The target was a bacterial BrnT family toxin, with the sequence: MKLVWDTQKRNKNLQKHGLAFEDADQVFMRPTLEFLDDRFEYGEDRWIAIGMLGVQCVALVYTEQGEALRVISMRKATKEEQNAYEKAVLF

The starting antibody Fv (chains H: and L:, each numbered sequentially; unprefixed residues belong to the target) was: VH: EVQLLESGGGLVQPGGSLRLSCAASGITLDSSNSMYWVRQAPGKGLEWIGSILNGGGDTTYYADSAKGRFTISRDNSKNTLYLQMNSLRAEDTAVYYCARGRMPYKYYLSLWGQGTLVTVSS VL: DIQMTQSPSSLSASVGDRVTITCQASESNPYSYLAWYQQKPGKAPKLLIYRTSYLQSGVPSRFSGSGSGTDFTLTISSLQPEDFATYYCQQVYYKGGFIVTFGGGTKVEIK

Here is the predicted structure of the unmutated complex.
């Protein structure tokens, strides 16, 4: 899987959330719960993947860019998101 | 050229077993490709059998009609998806398709093979 | 179990007619990712519509999709001879695991 990102966004995300976009491929190597991010009109289809990075449940926002996926943000999942992930993937 | 090619179909007796193959070319079975088995009995509609989502892992999901009898697996070295069918019944007679959804649109089956016929008959 | 009910099961129409096919889910799904497929005799299905209303690349603009909640519609605004086919809706559910459900199909015959 080819991943791309904006370097300034990657650095801001690492500073704010302690999560590096370089690790996003590890999230996609495991089961993910995915849905469309319709909170705003972005001018593109943005997706939220709820998945695991090590023992941490994370929310990863991304979009399609050519043959690659462009990583937009990654943060710790909320309790609600983690519960939804567990119900969808584990049960 | 991106293609899926099913093989391994044929005539089998009830209670028998059969393994179907789906060879992928032009794509690599990885986390960007979710793979699906869908069957169609003669004159009937489409029925989802099972899936491997985010092709980098081995997490599989099955329809109730397949649970306990069918197993989806893959061999990354051969870029091939498999469907092992055991305890076959007459109602399993169908054309079996493999299909692919590509991230981020993994739920939409944008690429299909041409199918392989399985006939379960005495 | 979540059921997808497709109506009508078959129809006959003339070239140029507006054709409407409906798909109804037995319950609402907040992760609704509805798709429509076309299948011609002896061929594999072909994706027409994804995410309820978006045309797949190469699909003519006479096809459109709409709907929300439990009720979804495929419309062919001006039926062409090459549109003779069976049409299927498809939805994905996350309910104690991952489930894919197809509608029963609608066979469209040209008069």

The structures were modelled, so every effect on binding should be read as a prediction, not a measurement.

## Mutant 1: H:32 and L:94

Tyrosine in place of H:Ser32 (CDR-H1) and phenylalanine in place of L:Tyr94 (CDR-L3) were predicted to be tolerated, with about no change. H:Tyr32 rested against Met1, which serine had only grazed, and L:Phe94 added Val89 to its contacts with Leu33 and Ala88. Lost salt bridges, from H:Arg102 to Glu67 and H:Lys106 to Glu34, may have offset these gains. The starting design remained the incumbent.

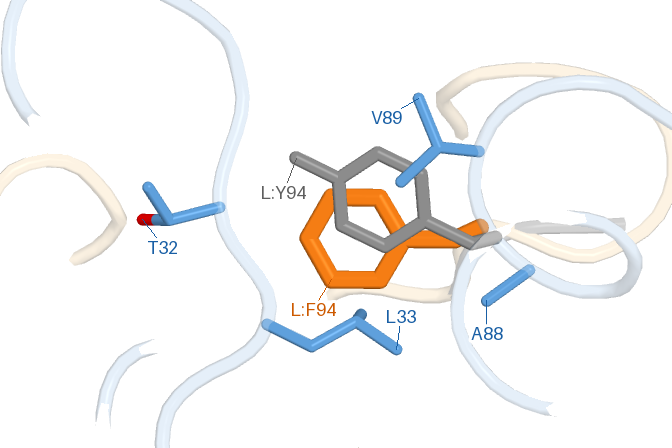
Phenylalanine (orange) in place of L:Tyr94 (gray, overlaid on the new pose), with target Leu33, Ala88 and Val89 (blue). In every panel, a dashed line is a polar contact in that particular model; the discussion ignores those that don't recur across predictions.

## Mutant 2: L:31 and L:94

With arginine in place of L:Tyr31 (CDR-L1) and threonine in place of L:Tyr94, the modelled interaction got much weaker. No reliable pose emerged. The tyrosines had covered Phe35 and the Leu33/Ala88 patch, respectively, nonpolar surfaces that probably suited rings better than a charged or small side chain.

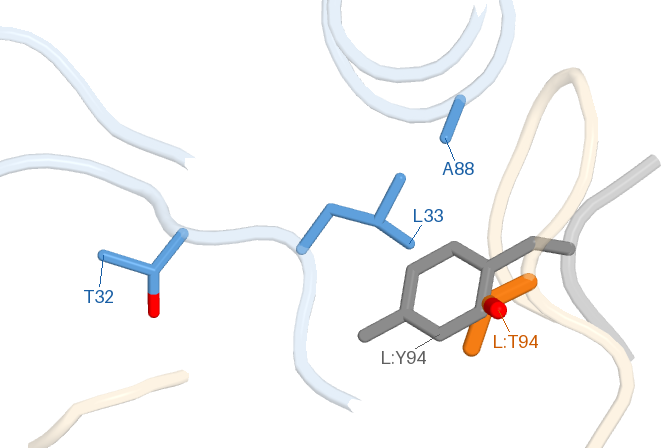
Threonine in place of L:Tyr94, overlaid on the earlier pose near target Leu33 and Ala88.

## Mutant 3: H:107 and L:50

Arginine in place of H:Tyr107 (CDR-H3) and phenylalanine in place of L:Tyr50 (framework) made a far poorer predicted binder. H:Tyr107 had hydrogen-bonded to the Glu34 backbone, while L:Tyr50 only brushed Asp45. Flexible arginine may have failed to reproduce that bond, but the mutant's placement was too uncertain to tell.

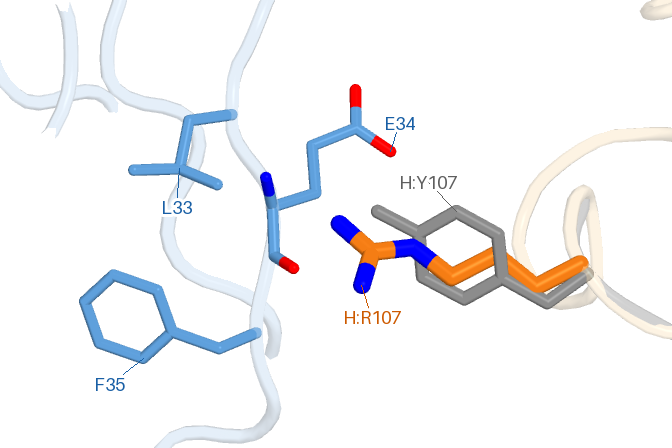
Arginine in place of H:Tyr107, overlaid on the earlier pose near target Leu33, Glu34 and Phe35.

## Mutant 4: H:31 and H:32

Aspartate in place of H:Ser31 and tyrosine in place of H:Ser32, both in CDR-H1, were predicted to be advantageous. Both serines had merely skimmed Met1. Now H:Asp31 met Met29, and H:Tyr32 lay against Met1 and Met29.

The pose shifted, bringing H:Met103 onto Met29 and H:Pro104 onto Phe28 and Leu69. This nonpolar packing apparently outweighed the loss of the Glu67 salt bridge and of H:Met103's contacts with Glu34 and Tyr62. The mutant became the incumbent.

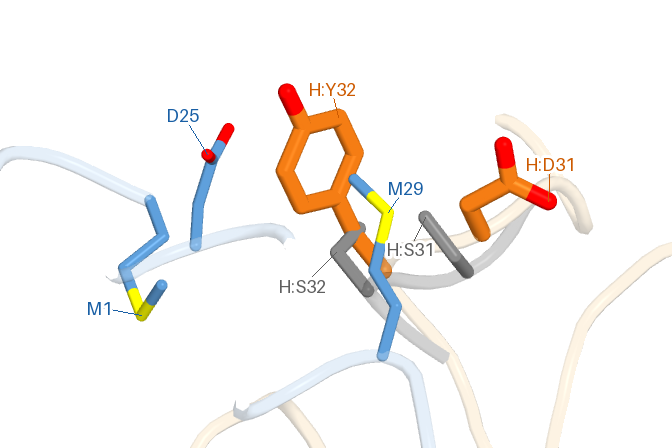
Aspartate and tyrosine in place of H:Ser31 and H:Ser32 (overlaid on the new pose), near target Met1, Asp25 and Met29.

## Mutant 5: L:50 and L:94

Phenylalanine in place of L:Tyr50 and leucine in place of L:Tyr94 were predicted to be severely damaging. L:Phe50 lacked the hydroxyl that had bonded to Glu64 in the incumbent. L:Tyr94 had spanned Pro31, Leu33, Ala88 and Val89, whereas leucine reached only Val89, suggesting that hydrophobicity without a broad ring was insufficient. The pose also moved, taking H:Asp31 and H:Met103 off Met29.

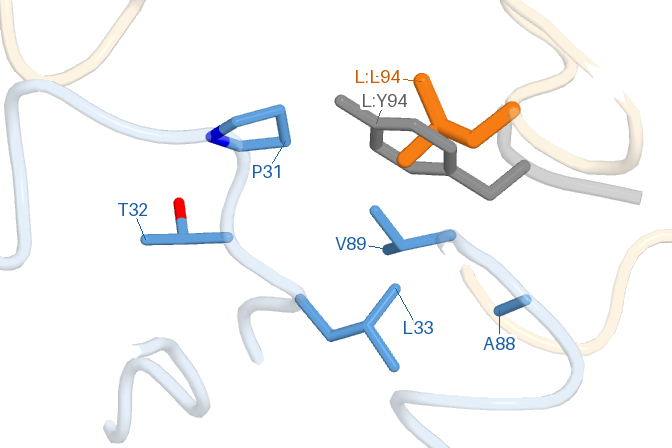
Leucine in place of L:Tyr94, with target Pro31, Leu33, Ala88 and Val89.

## Mutant 6: H:32 and L:97

Phenylalanine in place of H:Tyr32 and arginine in place of L:Gly97 (CDR-L3) weakened the modelled interaction sharply. The complex could not be placed reliably. Phenylalanine could in principle still cover Met1 and Met29. Glycine, however, had formed a backbone hydrogen bond with Ala88, a close approach that a long side chain might obstruct.

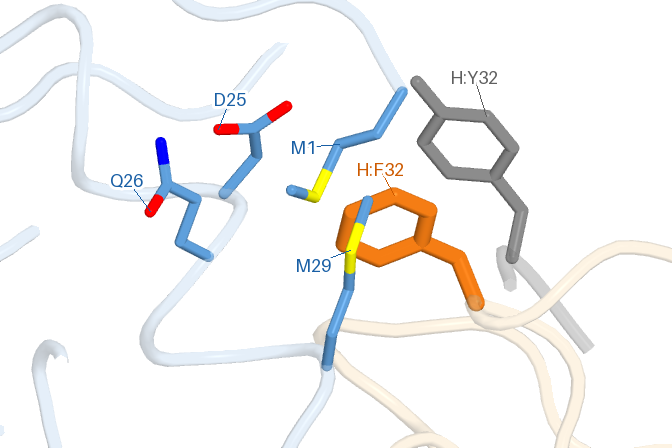
Phenylalanine in place of H:Tyr32, overlaid on the earlier pose near target Met1, Asp25 and Met29.

## Mutant 7: L:94 and L:96

Asparagine in place of L:Tyr94 and aspartate in place of L:Gly96 gave a much poorer predicted binder. Its pose was uncertain. These CDR-L3 mutations removed the ring from the patch around Leu33 and replaced a glycine whose backbone had bonded to Ala88. Polar groups were plausibly costly to bury there.

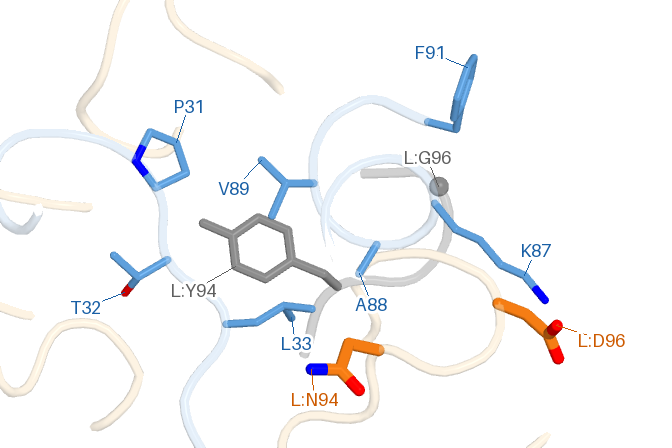
Asparagine and aspartate in place of L:Tyr94 and L:Gly96, near target Leu33, Ala88 and Val89.

## Mutant 8: H:107 and L:50

Phenylalanine in place of both H:Tyr107 and L:Tyr50 was predicted to be highly damaging. No dependable pose was found. The tyrosines had hydrogen-bonded to the Thr32 backbone and to Glu64, respectively. Since only their hydroxyls were removed, at least one of those groups probably mattered.

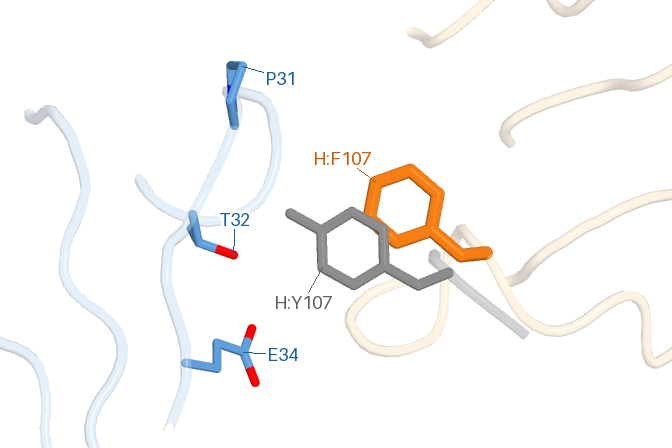
Phenylalanine in place of H:Tyr107, with target Pro31, Thr32 and Glu34.

## Mutant 9: H:104 and H:105

The CDR-H3 mutations were threonine in place of H:Pro104 and tryptophan in place of H:Tyr105, and the modelled interaction got far weaker. Threonine gave up proline's contacts with Met1 and Phe28 and bonded to Glu64. Tryptophan left tyrosine's partner, Glu64, for Glu34, Phe35 and Trp47.

Despite new hydrogen bonds, H:Met103 lost Phe28 and Met29, and L:Arg51 lost its Glu34 salt bridge. Rigid proline may have been holding the loop in shape.

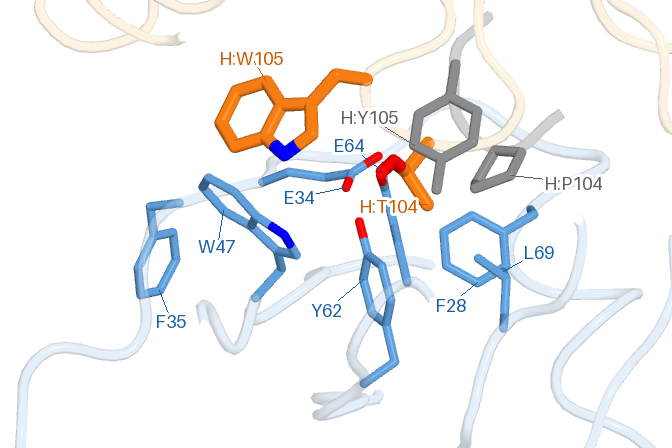
Threonine and tryptophan in place of H:Pro104 and H:Tyr105, among target Phe28, Glu34, Trp47 and Glu64.

## Mutant 10: H:106 and L:33

Tyrosine in place of H:Lys106 (CDR-H3) and leucine in place of L:Tyr33 (CDR-L1) produced a far poorer predicted binder. Lysine's hydrogen bonds to Thr32 and the Phe28 and Arg30 backbones gave way to a ring against Pro31. L:Leu33 touched Trp47 but lost tyrosine's bond to the Glu34 backbone. H:Met103 again left Phe28 and Met29, perhaps the more telling loss.

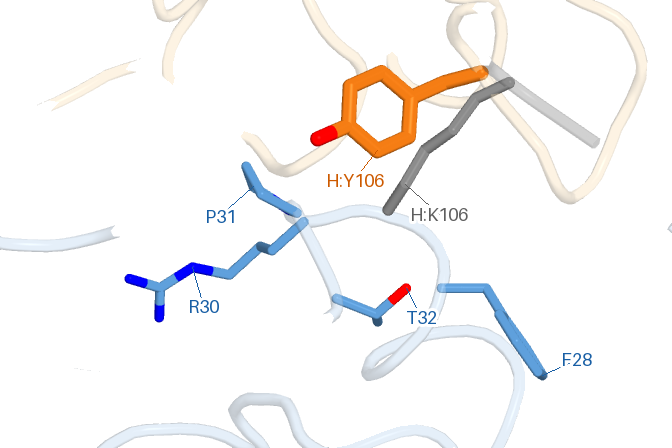
Tyrosine in place of H:Lys106, with target Phe28, Arg30, Pro31 and Thr32.

## Mutant 11: H:32 and L:97

Threonine in place of H:Tyr32 and tryptophan in place of L:Gly97 were predicted to be very damaging. The model settled on no clear arrangement. Threonine was probably too short to cover Met1 and Met29, and tryptophan may have crowded the backbone pairing with Ala88.

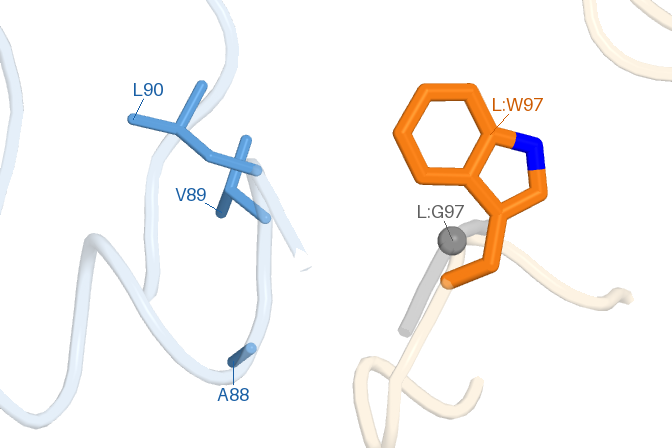
Tryptophan in place of L:Gly97, overlaid on the earlier pose near target Ala88, Val89 and Leu90.

## Mutant 12: H:104 and L:94

With alanine in place of H:Pro104 and lysine in place of L:Tyr94, the modelled interaction became much weaker. The pose was again unresolved. Alanine offered less surface than proline to Met1, Phe28 and Leu69, while lysine brought charge to the nonpolar patch around Leu33. Either could have been responsible.

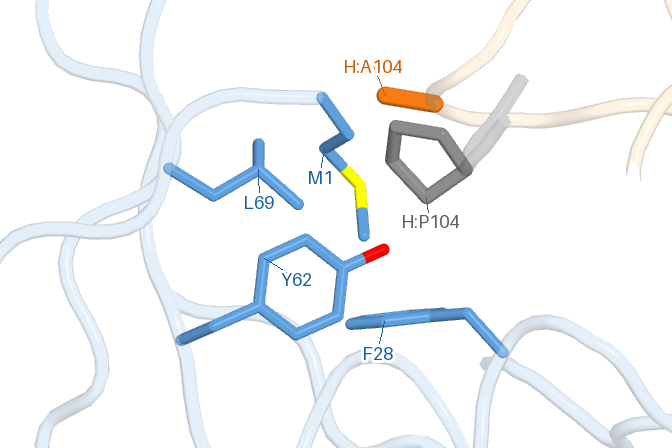
Alanine in place of H:Pro104, overlaid on the earlier pose near target Met1, Phe28 and Leu69.

## Mutant 13: H:106 and L:94

Leucine in place of H:Lys106 and phenylalanine in place of L:Tyr94 made a better predicted binder. L:Phe94 preserved the contacts with Pro31, Leu33, Ala88 and Val89. Leucine only skimmed Phe28, Met29 and Arg30, so lysine's hydrogen bonds appeared dispensable. The contacts did not explain the gain, though burying fewer polar groups might have helped. This mutant became the incumbent.

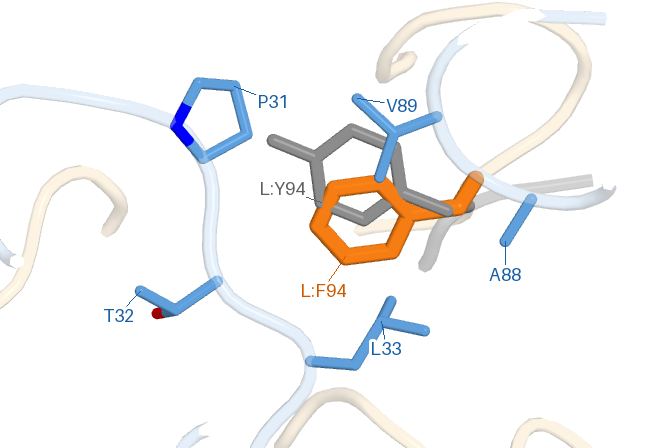
Phenylalanine in place of L:Tyr94, with target Pro31, Leu33, Ala88 and Val89.

## Mutant 14: L:50 and L:51

Threonine in place of L:Tyr50 and methionine in place of L:Arg51 (CDR-L2) were predicted to be strongly damaging. Threonine lost the bond to Glu64. Methionine still lay against Trp47 but could not reproduce arginine's salt bridge with Glu34 or hydrogen bond to Tyr62. The pose shifted and H:Pro104 left Phe28 and Leu69, suggesting that this polar network had helped position the antibody.

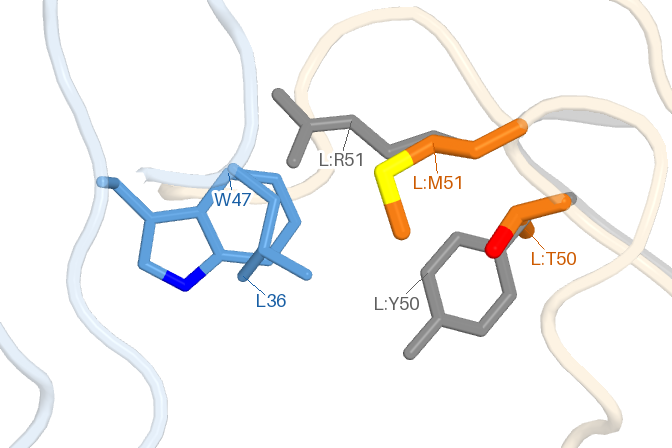
Threonine and methionine in place of L:Tyr50 and L:Arg51 (overlaid on the new pose), near target Leu36 and Trp47.

## Mutant 15: H:56 and L:33

Isoleucine in place of H:Gly56 (CDR-H2) and arginine in place of L:Tyr33 weakened the modelled interaction. Neither residue at H:56 touched the target steadily, but neighbouring H:Gly55 lost its backbone bond to Met29, perhaps because isoleucine restricted the turn. L:Arg33 traded a glancing contact with Glu34 for equally faint ones with Leu36 and Trp47, and L:Gly96 switched its backbone bond from Ala88 to Phe91.

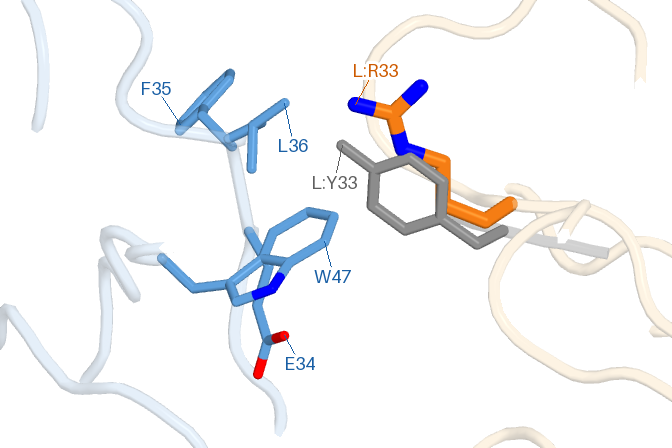
Arginine in place of L:Tyr33, with target Glu34, Leu36 and Trp47.

## Mutant 16: H:105 and L:33

Arginine in place of H:Tyr105 and phenylalanine in place of L:Tyr33 were predicted to be highly advantageous. Arginine turned a hydrogen bond with Glu64 into a salt bridge, and L:Phe33 settled against Glu34, which tyrosine had only brushed. H:Pro104 gained Tyr62 and Glu64, and H:Tyr61 reached Pro31.

Charge pairing and closer packing probably both contributed, even as L:Tyr50 lost its bond to Glu64. The mutant took over as incumbent.

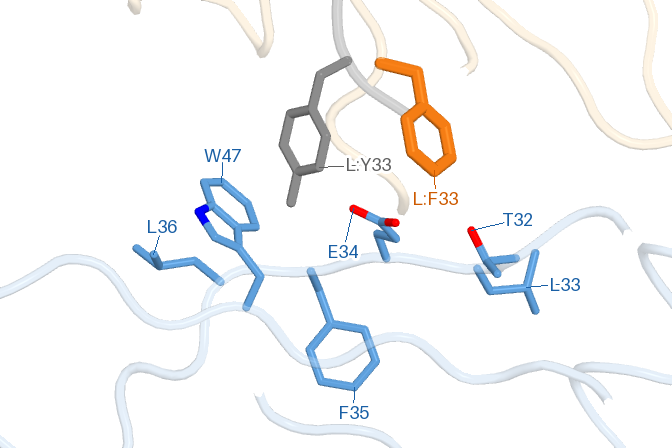
Phenylalanine in place of L:Tyr33, with target Glu34, Phe35, Leu36 and Trp47.

## Mutant 17: H:32 and L:33

Serine in place of H:Tyr32 and arginine in place of L:Phe33 yielded a poorer predicted binder. H:Tyr32 had by then been hydrogen-bonding to Asp25, whereas serine touched only Met1. Arginine exchanged firm contact with Glu34 for loose ones and formed no salt bridge, suggesting that a nearby opposite charge was not enough. L:Gly96 also lost its bond to Ala88.

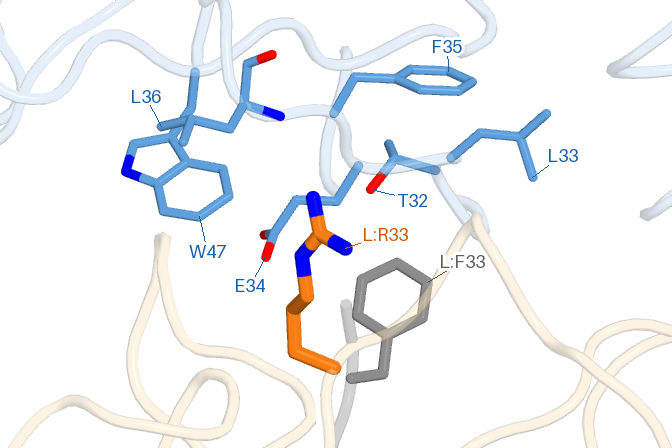
Arginine in place of L:Phe33, with target Glu34, Phe35, Leu36 and Trp47.

## Mutant 18: H:105 and L:94

Glutamine in place of H:Arg105 and proline in place of L:Phe94 left the modelled interaction far weaker. Glutamine reduced the Glu64 salt bridge to a hydrogen bond, and proline kept Leu33 but lost Ala88 and Val89. H:Leu106 also slipped off Phe28. A new salt bridge from H:Arg102 to Glu64 apparently could not compensate.

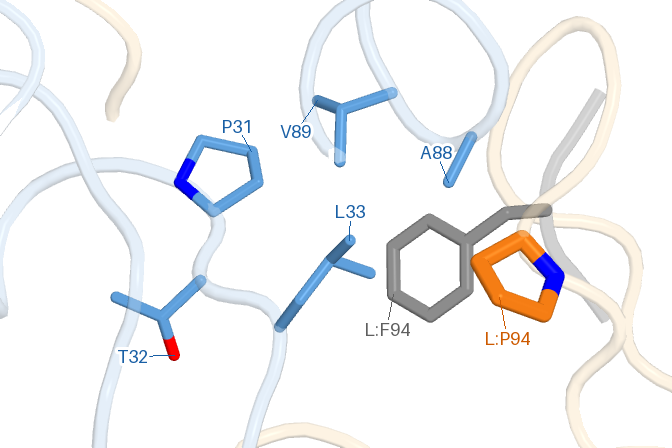
Proline in place of L:Phe94, with target Leu33, Ala88 and Val89.

## What the predictions favored

Mutant 16 was the best design, and a far better predicted binder than the start. It carried H:Asp31, H:Tyr32, H:Arg105, H:Leu106, L:Phe33 and L:Phe94, in the sequence: VH: EVQLLESGGGLVQPGGSLRLSCAASGITLDDYNSMYWVRQAPGKGLEWIGSILNGGGDTTYYADSAKGRFTISRDNSKNTLYLQMNSLRAEDTAVYYCARGRMPRLYYLSLWGQGTLVTVSS VL: DIQMTQSPSSLSASVGDRVTITCQASESNPYSFLAWYQQKPGKAPKLLIYRTSYLQSGVPSRFSGSGSGTDFTLTISSLQPEDFATYYCQQVYFKGGFIVTFGGGTKVEIK

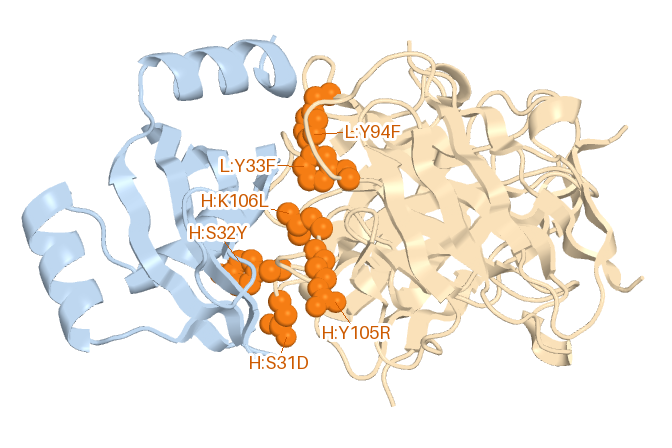
The final complex, with the target pale blue, the binder pale orange and the mutated side chains as orange spheres.

Mutations came in pairs, so individual preferences remained inferences. The predictions favored nonpolar cover for Phe28, supplied by H:Met103, H:Pro104 and H:Leu106, and an aromatic ring at L:94 over Leu33, Ala88 and Val89. They also favored phenylalanine at L:33 against Glu34 and tyrosine at H:32 beside Asp25. Positive charge suited the positions where it paired directly: H:Arg105 with Glu64, and L:Arg51 with Glu34 and Glu64.

Backbone hydrogen bonds argued for keeping glycine at H:55, L:96 and L:97, which met Met29, Ala88 and Val89, and tyrosine at H:107, which met Thr32. Every mutant that replaced L:Tyr50 also fared badly, although its bond to Glu64 proved dispensable.

The changes to avoid, by these predictions, were non-aromatic residues at L:94 or L:33, replacement of H:Pro104 or L:Arg51, side chains on the CDR-L3 glycines, and new polar contacts bought at the cost of packing around Phe28.